The target is an ACT domain-containing protein from Opitutae.

Target sequence, possibly one domain of the protein: MPLVIQLLPGEFAIARLPADAAIPDWARSTVFSATTRTTDELSILCPAVQIPPAVKHEAGWRLFKLRGPFNFTETGILSSVLDPLAFSRISILAHSTFDTDYVLVKQAQVEDAVRTLRNAEHTVERLT

Starting binder, a nanobody numbered sequentially along its chain: EVQLVESGGGLVQAGGSLRLSCVASGITNPFIFAAWYRQPPGNERDWVATILDELTDYADSVKGRFTVSRDNAKNTLYLQMNSLEPEDTATYYCWDPINKIWGQGTLVTVSS

Modelled complex:
Amino acid sequence: MPLVIQLLPGEFAIARLPADAAIPDWARSTVFSATTRTTDELSILCPAVQIPPAVKHEAGWRLFKLRGPFNFTETGILSSVLDPLAFSRISILAHSTFDTDYVLVKQAQVEDAVRTLRNAEHTVERLT
Amino acid sequence: EVQLVESGGGLVQAGGSLRLSCVASGITNPFIFAAWYRQPPGNERDWVATILDELTDYADSVKGRFTVSRDNAKNTLYLQMNSLEPEDTATYYCWDPINKIWGQGTLVTVSS
């Protein structure tokens, strides 16, 4: 149940582009980037510093990585992180990958998030 | 008073090199997270390069030619530009996302 959770460097933002837009050059990162295309939008999560000011986005997110990999048959991994944060009323974004999960919290709530996760018996490392 | 001041721009022939500097004043721990942007004549500002702590990323058009770095002791962010092309002609800006401050810009003109 206890996880190792890593706070990654940088402020992230989630940007919205039209569903048929080409993936822009700025939607890249050696730390983390994600693009999700639906019939309604092209959604991009990447370092906020890279998003041009004119692009519609919500900034101020900090990125926690659950140190995986996890077996797909394992249950309760992400909820063991999200439930304590919800109890402390910390707003989140979540993003799952093949190996693991990522959780984002607003910059203003990062210190509360770290304390909350440690009180829930998780190890939190800062990679900056 | 928080200020960013770019310098090092000028006129250079294609194939040449320039190093841009951005000096911060009135800020503690500048350029841990920072970026360079450029604005070609008559166009919007385009992202060029990012520094996130010790990690860097670059736009495809400059990758392999430009290098971003910083010197914490001098509160300075650098952009080394090699193998310059006429398409690199622009006003270059440094951007501090923490304080939400742009520099005034430094003009780079690359002649063929």

Nothing here was measured in an experiment; all structures and binding effects are computational predictions.

Q: Is the binder with p.Asp57Gln predicted to hold the target more tightly than the baseline, meaning the best design so far?

A: No; predicted binding is weaker, and the starting design stays the baseline. The binder's Asp57, in CDR2, lies against the target's loop residues Ser29 and Thr30 and hydrogen-bonds to the Thr30 backbone. Glutamine is longer and uncharged, which may spoil that bond, but the variant cannot be placed reliably enough to tell.

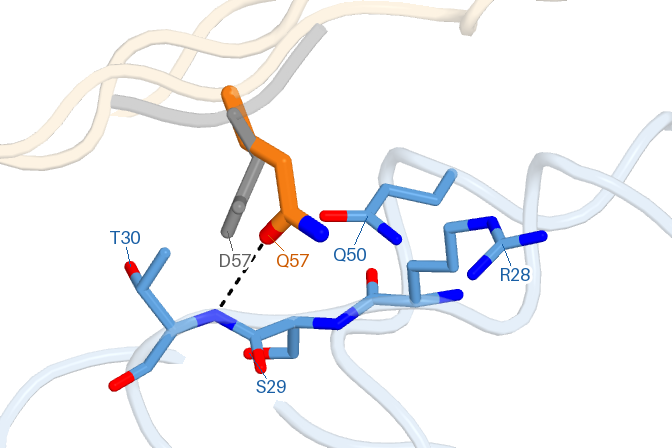
Close-up of p.Asp57Gln near target Arg28, Ser29, Thr30 and Gln50, with the old side chain gray, the new one orange and target residues blue. Each close-up shows one of several predicted models, with close polar atoms joined by dashes; the text follows the consensus of the predictions, so the two can differ.

Q: Does p.Ala35Glu do anything to predicted binding?

A: Yes, it weakens it, and the replacement is dropped. The binder's Ala35, in CDR1, touches Val49 in a target helix. With glutamate, the binding position becomes uncertain. A larger, charged side chain probably fits poorly against a nonpolar valine.

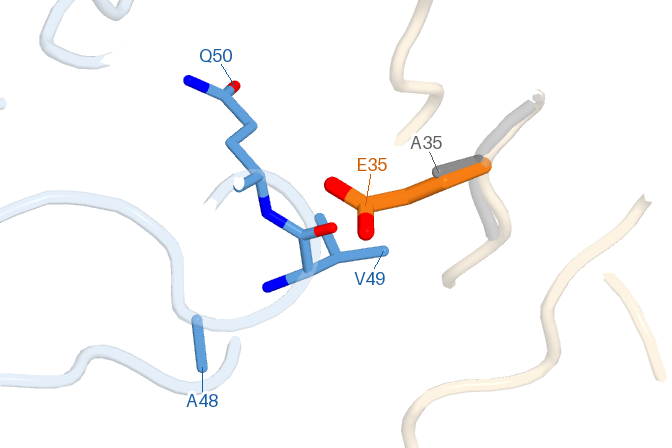
The p.Ala35Glu variant laid onto the earlier pose, near target Ala48, Val49 and Gln50.

Q: Any predicted binding penalty from p.Leu55Val?

A: None; it's a bonus, and this variant becomes the baseline. In the binder's CDR2, Leu55 only grazes the target's Pro9, Thr30 and Val31, whereas Val55 settles against Val31. The shorter side chain seems to trade glancing contacts for a firmer hydrophobic one in this setting.

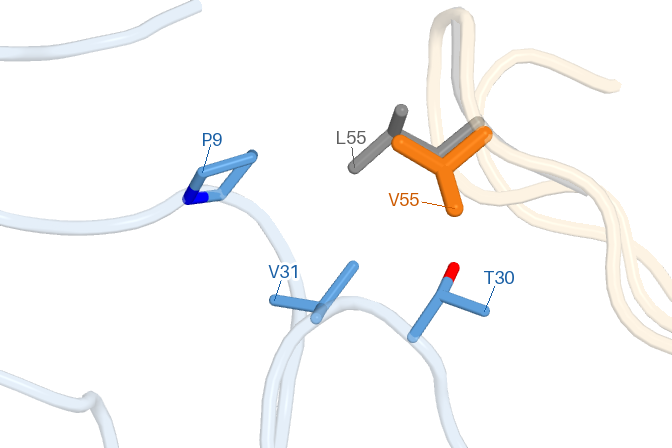
Close-up of p.Leu55Val with target Pro9, Thr30 and Val31.

Q: Is the p.Asp57Asn variant expected to bind more tightly than the baseline?

A: No; predicted binding is far weaker, so Asp57 stays. In this baseline, the binder's aspartate rests on the target's Ser29 and Thr30 and hydrogen-bonds to both the backbone and side chain of Thr30. Asparagine is nearly the same size, yet leaves no dependable pose. Since both amides fare badly, the charged carboxylate, a strong hydrogen-bond acceptor, is probably what matters.

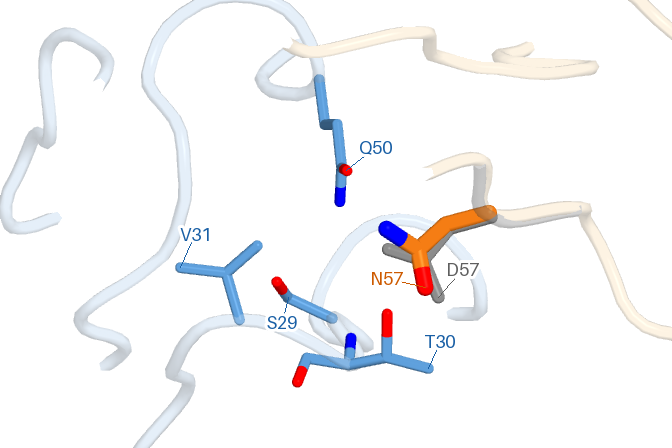
The p.Asp57Asn variant laid onto the earlier pose, near target Ser29, Thr30, Val31 and Gln50.

Q: Does p.Phe33Ile change predicted binding at all?

A: Yes, it strengthens it, and Ile33 joins Val55 in the baseline. The binder's Phe33, in CDR1, leans on the target's Pro9 and Gly10. Isoleucine meets the target's Val49 instead. A compact, branched hydrocarbon against that valine appears to be worth more than the ring's contact with the loop.

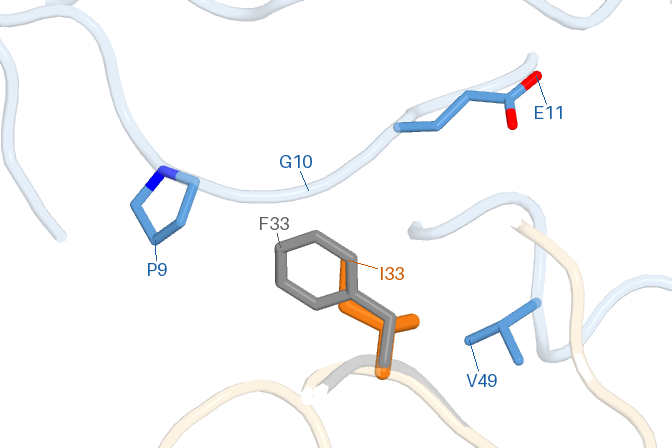
Close-up of p.Phe33Ile with target Pro9, Gly10, Glu11 and Val49.

Q: Is there a predicted binding penalty from p.Pro97Leu?

A: Yes, a large one, and the baseline keeps its proline. The binder's Pro97, in CDR3, also sits against the target's Val49. Leucine is hydrophobic too, but the variant has no well-defined placement. Proline's ring restrains the backbone, so it may be shaping CDR3 as well as supplying a contact.

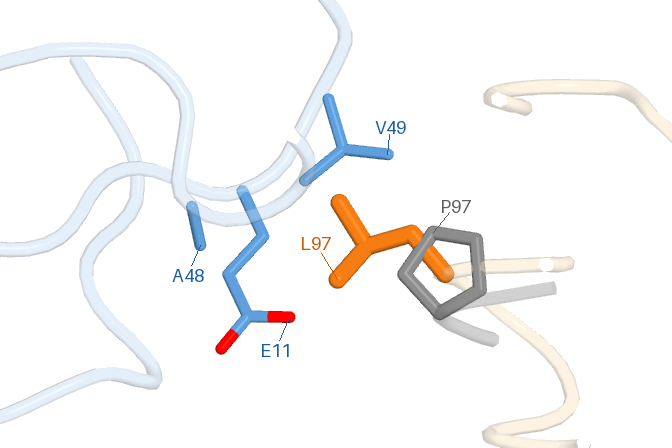
The p.Pro97Leu variant laid onto the earlier pose, near target Glu11, Ala48 and Val49.

Q: Does p.Leu52Glu give tighter predicted binding than the baseline?

A: No; it is far weaker, and the replacement is discarded. The binder's Leu52, in CDR2, contacts the target's Pro9 and Pro47. With glutamate, no trustworthy complex emerges. Those proline rings offer nothing to offset a charge, so pulling a carboxylate out of water to face them is likely costly.

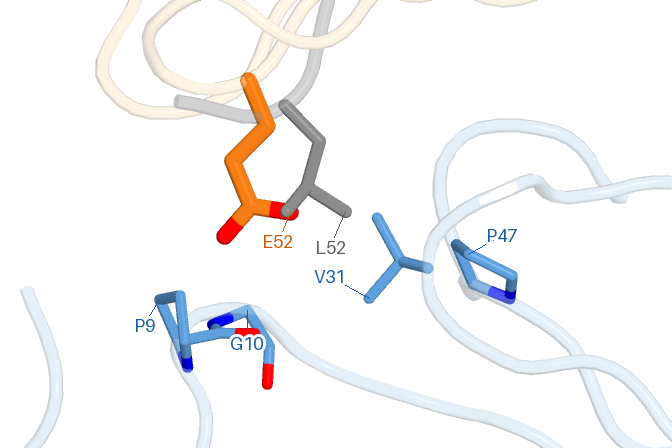
The p.Leu52Glu variant laid onto the earlier pose, near target Pro9, Gly10, Val31 and Pro47.

Q: Does p.Leu52Phe have any effect on predicted binding?

A: Yes, it strengthens it greatly, and Phe52 enters the baseline. The binder's new ring keeps leucine's contacts with the target's Pro9 and Pro47 and extends to Gly10 and Val31. A broad aromatic face plausibly covers this nonpolar patch more fully.

Elsewhere, the binder's Val55 reaches target Thr30 and its Lys100 forms a salt bridge with target Glu11, while its Ala59 loses touch with target Asp25.

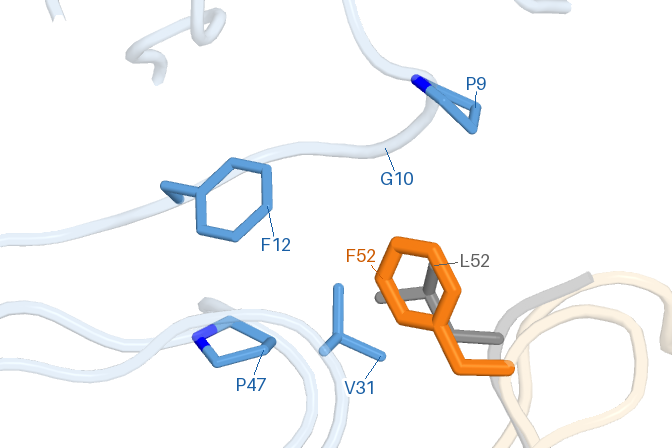
Close-up of p.Leu52Phe with target Pro9, Gly10, Phe12, Val31 and Pro47.

Q: Any predicted binding penalty from p.Pro97Leu, now that the baseline carries Phe52?

A: Yes, a large one again, so it is not kept. Where the binder's Pro97 touches the target's Val49, leucine makes no consistent contact with the target. The binder's Val55 also leaves target Thr30. The gain in CDR2 apparently cannot make up for losing the proline.

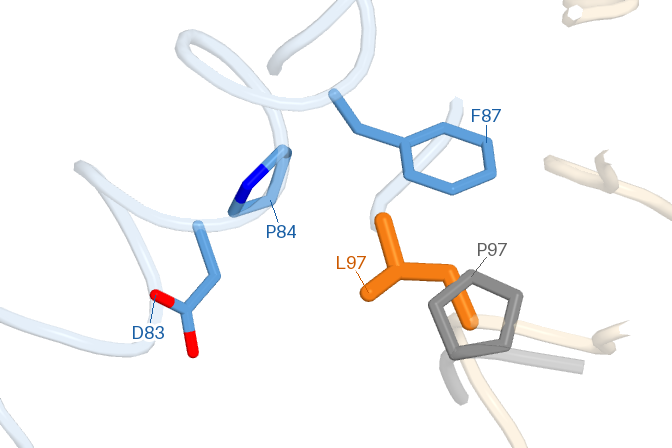
Close-up of p.Pro97Leu with the old binder laid onto the new pose, showing target Asp83, Pro84 and Phe87.

Q: Is the p.Val55Leu variant predicted to bind more tightly than the baseline?

A: No, predicted binding is essentially unchanged, and Val55 stays. Either binder side chain now lies against the target's Thr30 and Val31, though with leucine the binder's Tyr37 loses its hydrogen bond to the backbone of target Gln50. This step undoes an earlier improvement at no clear cost, which suggests that valine's advantage depends on its surroundings, now including Ile33 and Phe52.

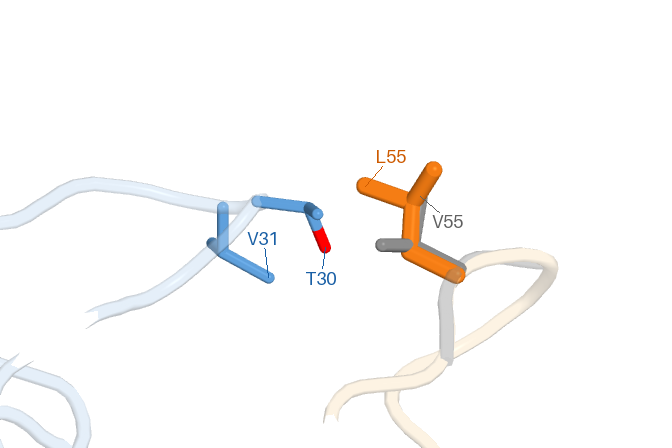
Close-up of p.Val55Leu with target Thr30 and Val31.

Q: Does p.Ile33Leu do anything to predicted binding?

A: Yes, it weakens it sharply, and Ile33 is retained. Both isomers touch the target's Val49, so that contact alone does not explain the result. Other binder residues lose target contacts: Tyr37 no longer rests against Gln50, Phe52 against Pro47, or Val55 against Val31, although Ala59 regains Asp25. Moving the side chain's branch outward may shift how the whole binder sits.

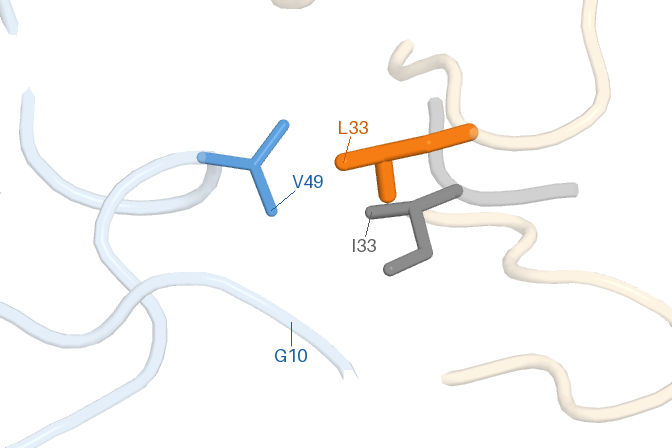
Close-up of p.Ile33Leu with target Gly10 and Val49.

Q: Does p.Trp95His carry a predicted binding penalty?

A: Yes, a heavy one, and the baseline stands. The binder's Trp95, in CDR3, is another partner of the target's Val49. With histidine, the binder's position is unresolved. The smaller, more polar ring probably cannot supply tryptophan's hydrophobic surface.

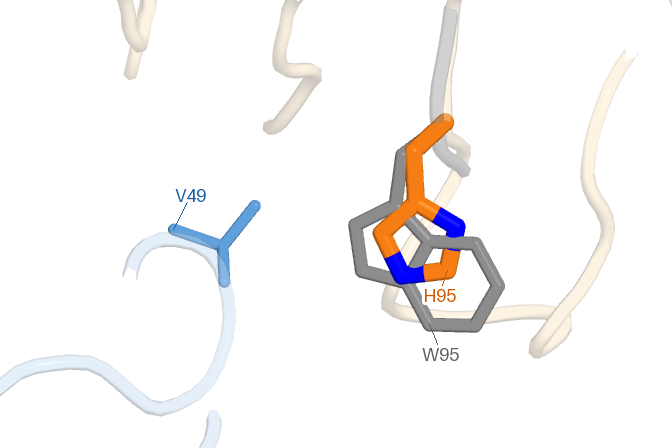
The p.Trp95His variant laid onto the earlier pose, near target Val49.

Q: Is the p.Pro97Val variant expected to hold the target more tightly than the baseline?

A: No; predicted binding is much weaker, so proline remains. The binder's Pro97 meets the target's Val49, but the valine variant yields no reliable arrangement. Valine is nonpolar and close to proline in size, which points to the ring's shape or backbone restraint as the missing feature.

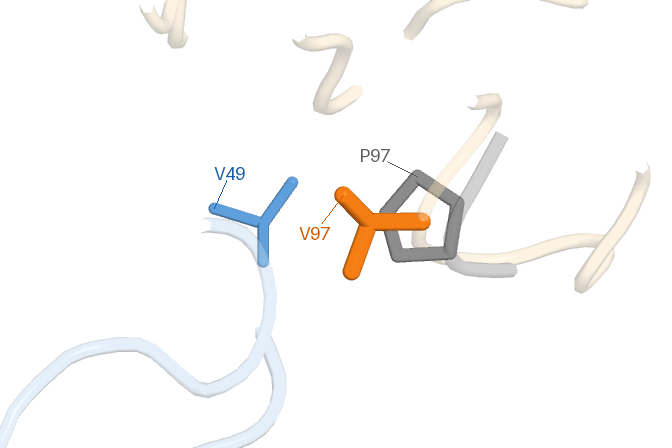
The p.Pro97Val variant laid onto the earlier pose, near target Val49.

Q: Does p.Thr50Asn alter predicted binding at all?

A: Yes, it weakens it, and the replacement is set aside. The binder's Thr50, in CDR2, touches and hydrogen-bonds to the target's Gln50. Asparagine touches target Val49 and Gln50 but lacks the bond. The binder's Phe52 gains target Phe12, while its Tyr37 stops resting against target Gln50. The added contacts seem a poor exchange for a well-placed hydroxyl.

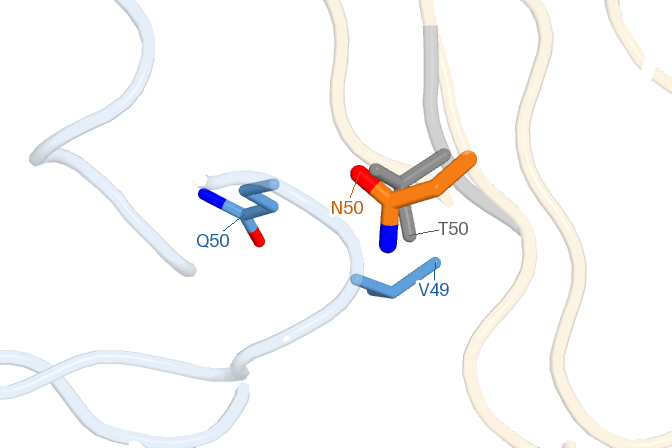
Close-up of p.Thr50Asn with target Val49 and Gln50.

Q: Any predicted binding penalty from p.Pro97His?

A: Yes, a large one, so the baseline is unchanged. The binder's histidine keeps proline's contact with the target's Val49, adds Ala48 and Glu11, and hydrogen-bonds to Glu11. However, the binder's Phe52 loses target Val31 and Pro47, and its Val55 loses Thr30, while its Ala59 picks up Asp25. These local gains appear to come at the expense of CDR2's fit, again suggesting that proline helps seat the binder.

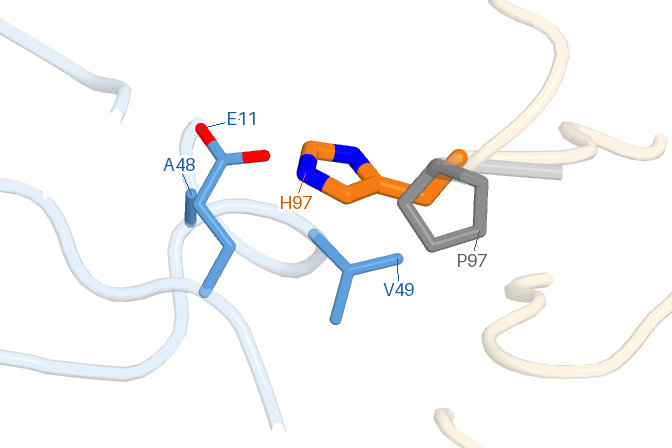
Close-up of p.Pro97His with target Glu11, Ala48 and Val49.

Q: Does p.Thr50Tyr make the predicted binding tighter than the baseline's?

A: No; it is far weaker, and Thr50 stays. The binder's threonine lies against the target's Gln50 and hydrogen-bonds to it, while the tyrosine variant has no convincing pose. Tyrosine also has a hydroxyl, but carries it on a bulky ring, probably too far out for this space.

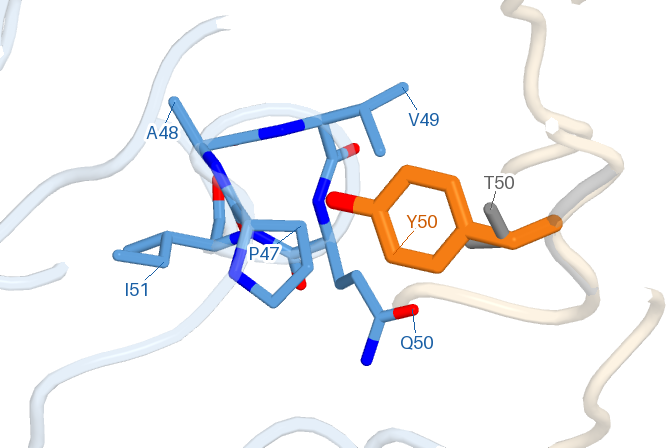
The p.Thr50Tyr variant laid onto the earlier pose, near target Pro47, Ala48, Val49, Gln50 and Ile51.

Q: Which design is best overall?

A: The one carrying p.Phe33Ile + p.Leu52Phe + p.Leu55Val. It is predicted to bind far better than the start, and its interface is modelled with confidence.

Final sequence: EVQLVESGGGLVQAGGSLRLSCVASGITNPFIIAAWYRQPPGNERDWVATIFDEVTDYADSVKGRFTVSRDNAKNTLYLQMNSLEPEDTATYYCWDPINKIWGQGTLVTVSS

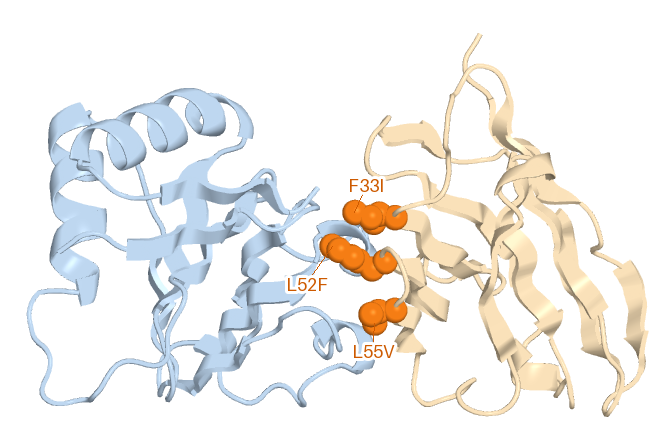
The whole final complex, with the target pale blue, the binder pale orange and side chains that differ from the start as orange spheres.

Q: What does this target want from a binder?

A: The predictions favor closely fitted nonpolar side chains around the target's Val49, supplied by the binder's Ile33, Trp95 and Pro97, with Ala35 preferred to glutamate. Against the target's Pro9, Gly10, Val31 and Pro47, they favor an aromatic ring at binder position 52, the largest single gain. Binder position 55 accepts valine or leucine in the final setting.

The favored polar partners are the binder's Thr50 for target Gln50 and its Asp57 for target Thr30. Other binder residues contribute in the model but were never varied. Tyr37 hydrogen-bonds to the target backbone from Val49 to Ile51, Trp47 covers target Asp25, Trp26 and Gln50, and Asp60 and Lys100 form salt bridges with target Arg28 and Glu11, respectively.

The predictions argue against putting a negative charge on the nonpolar patches, adding bulk at binder position 50, or replacing Pro97. Even mild-looking swaps, such as asparagine for Asp57 or leucine for Ile33, carry large predicted costs.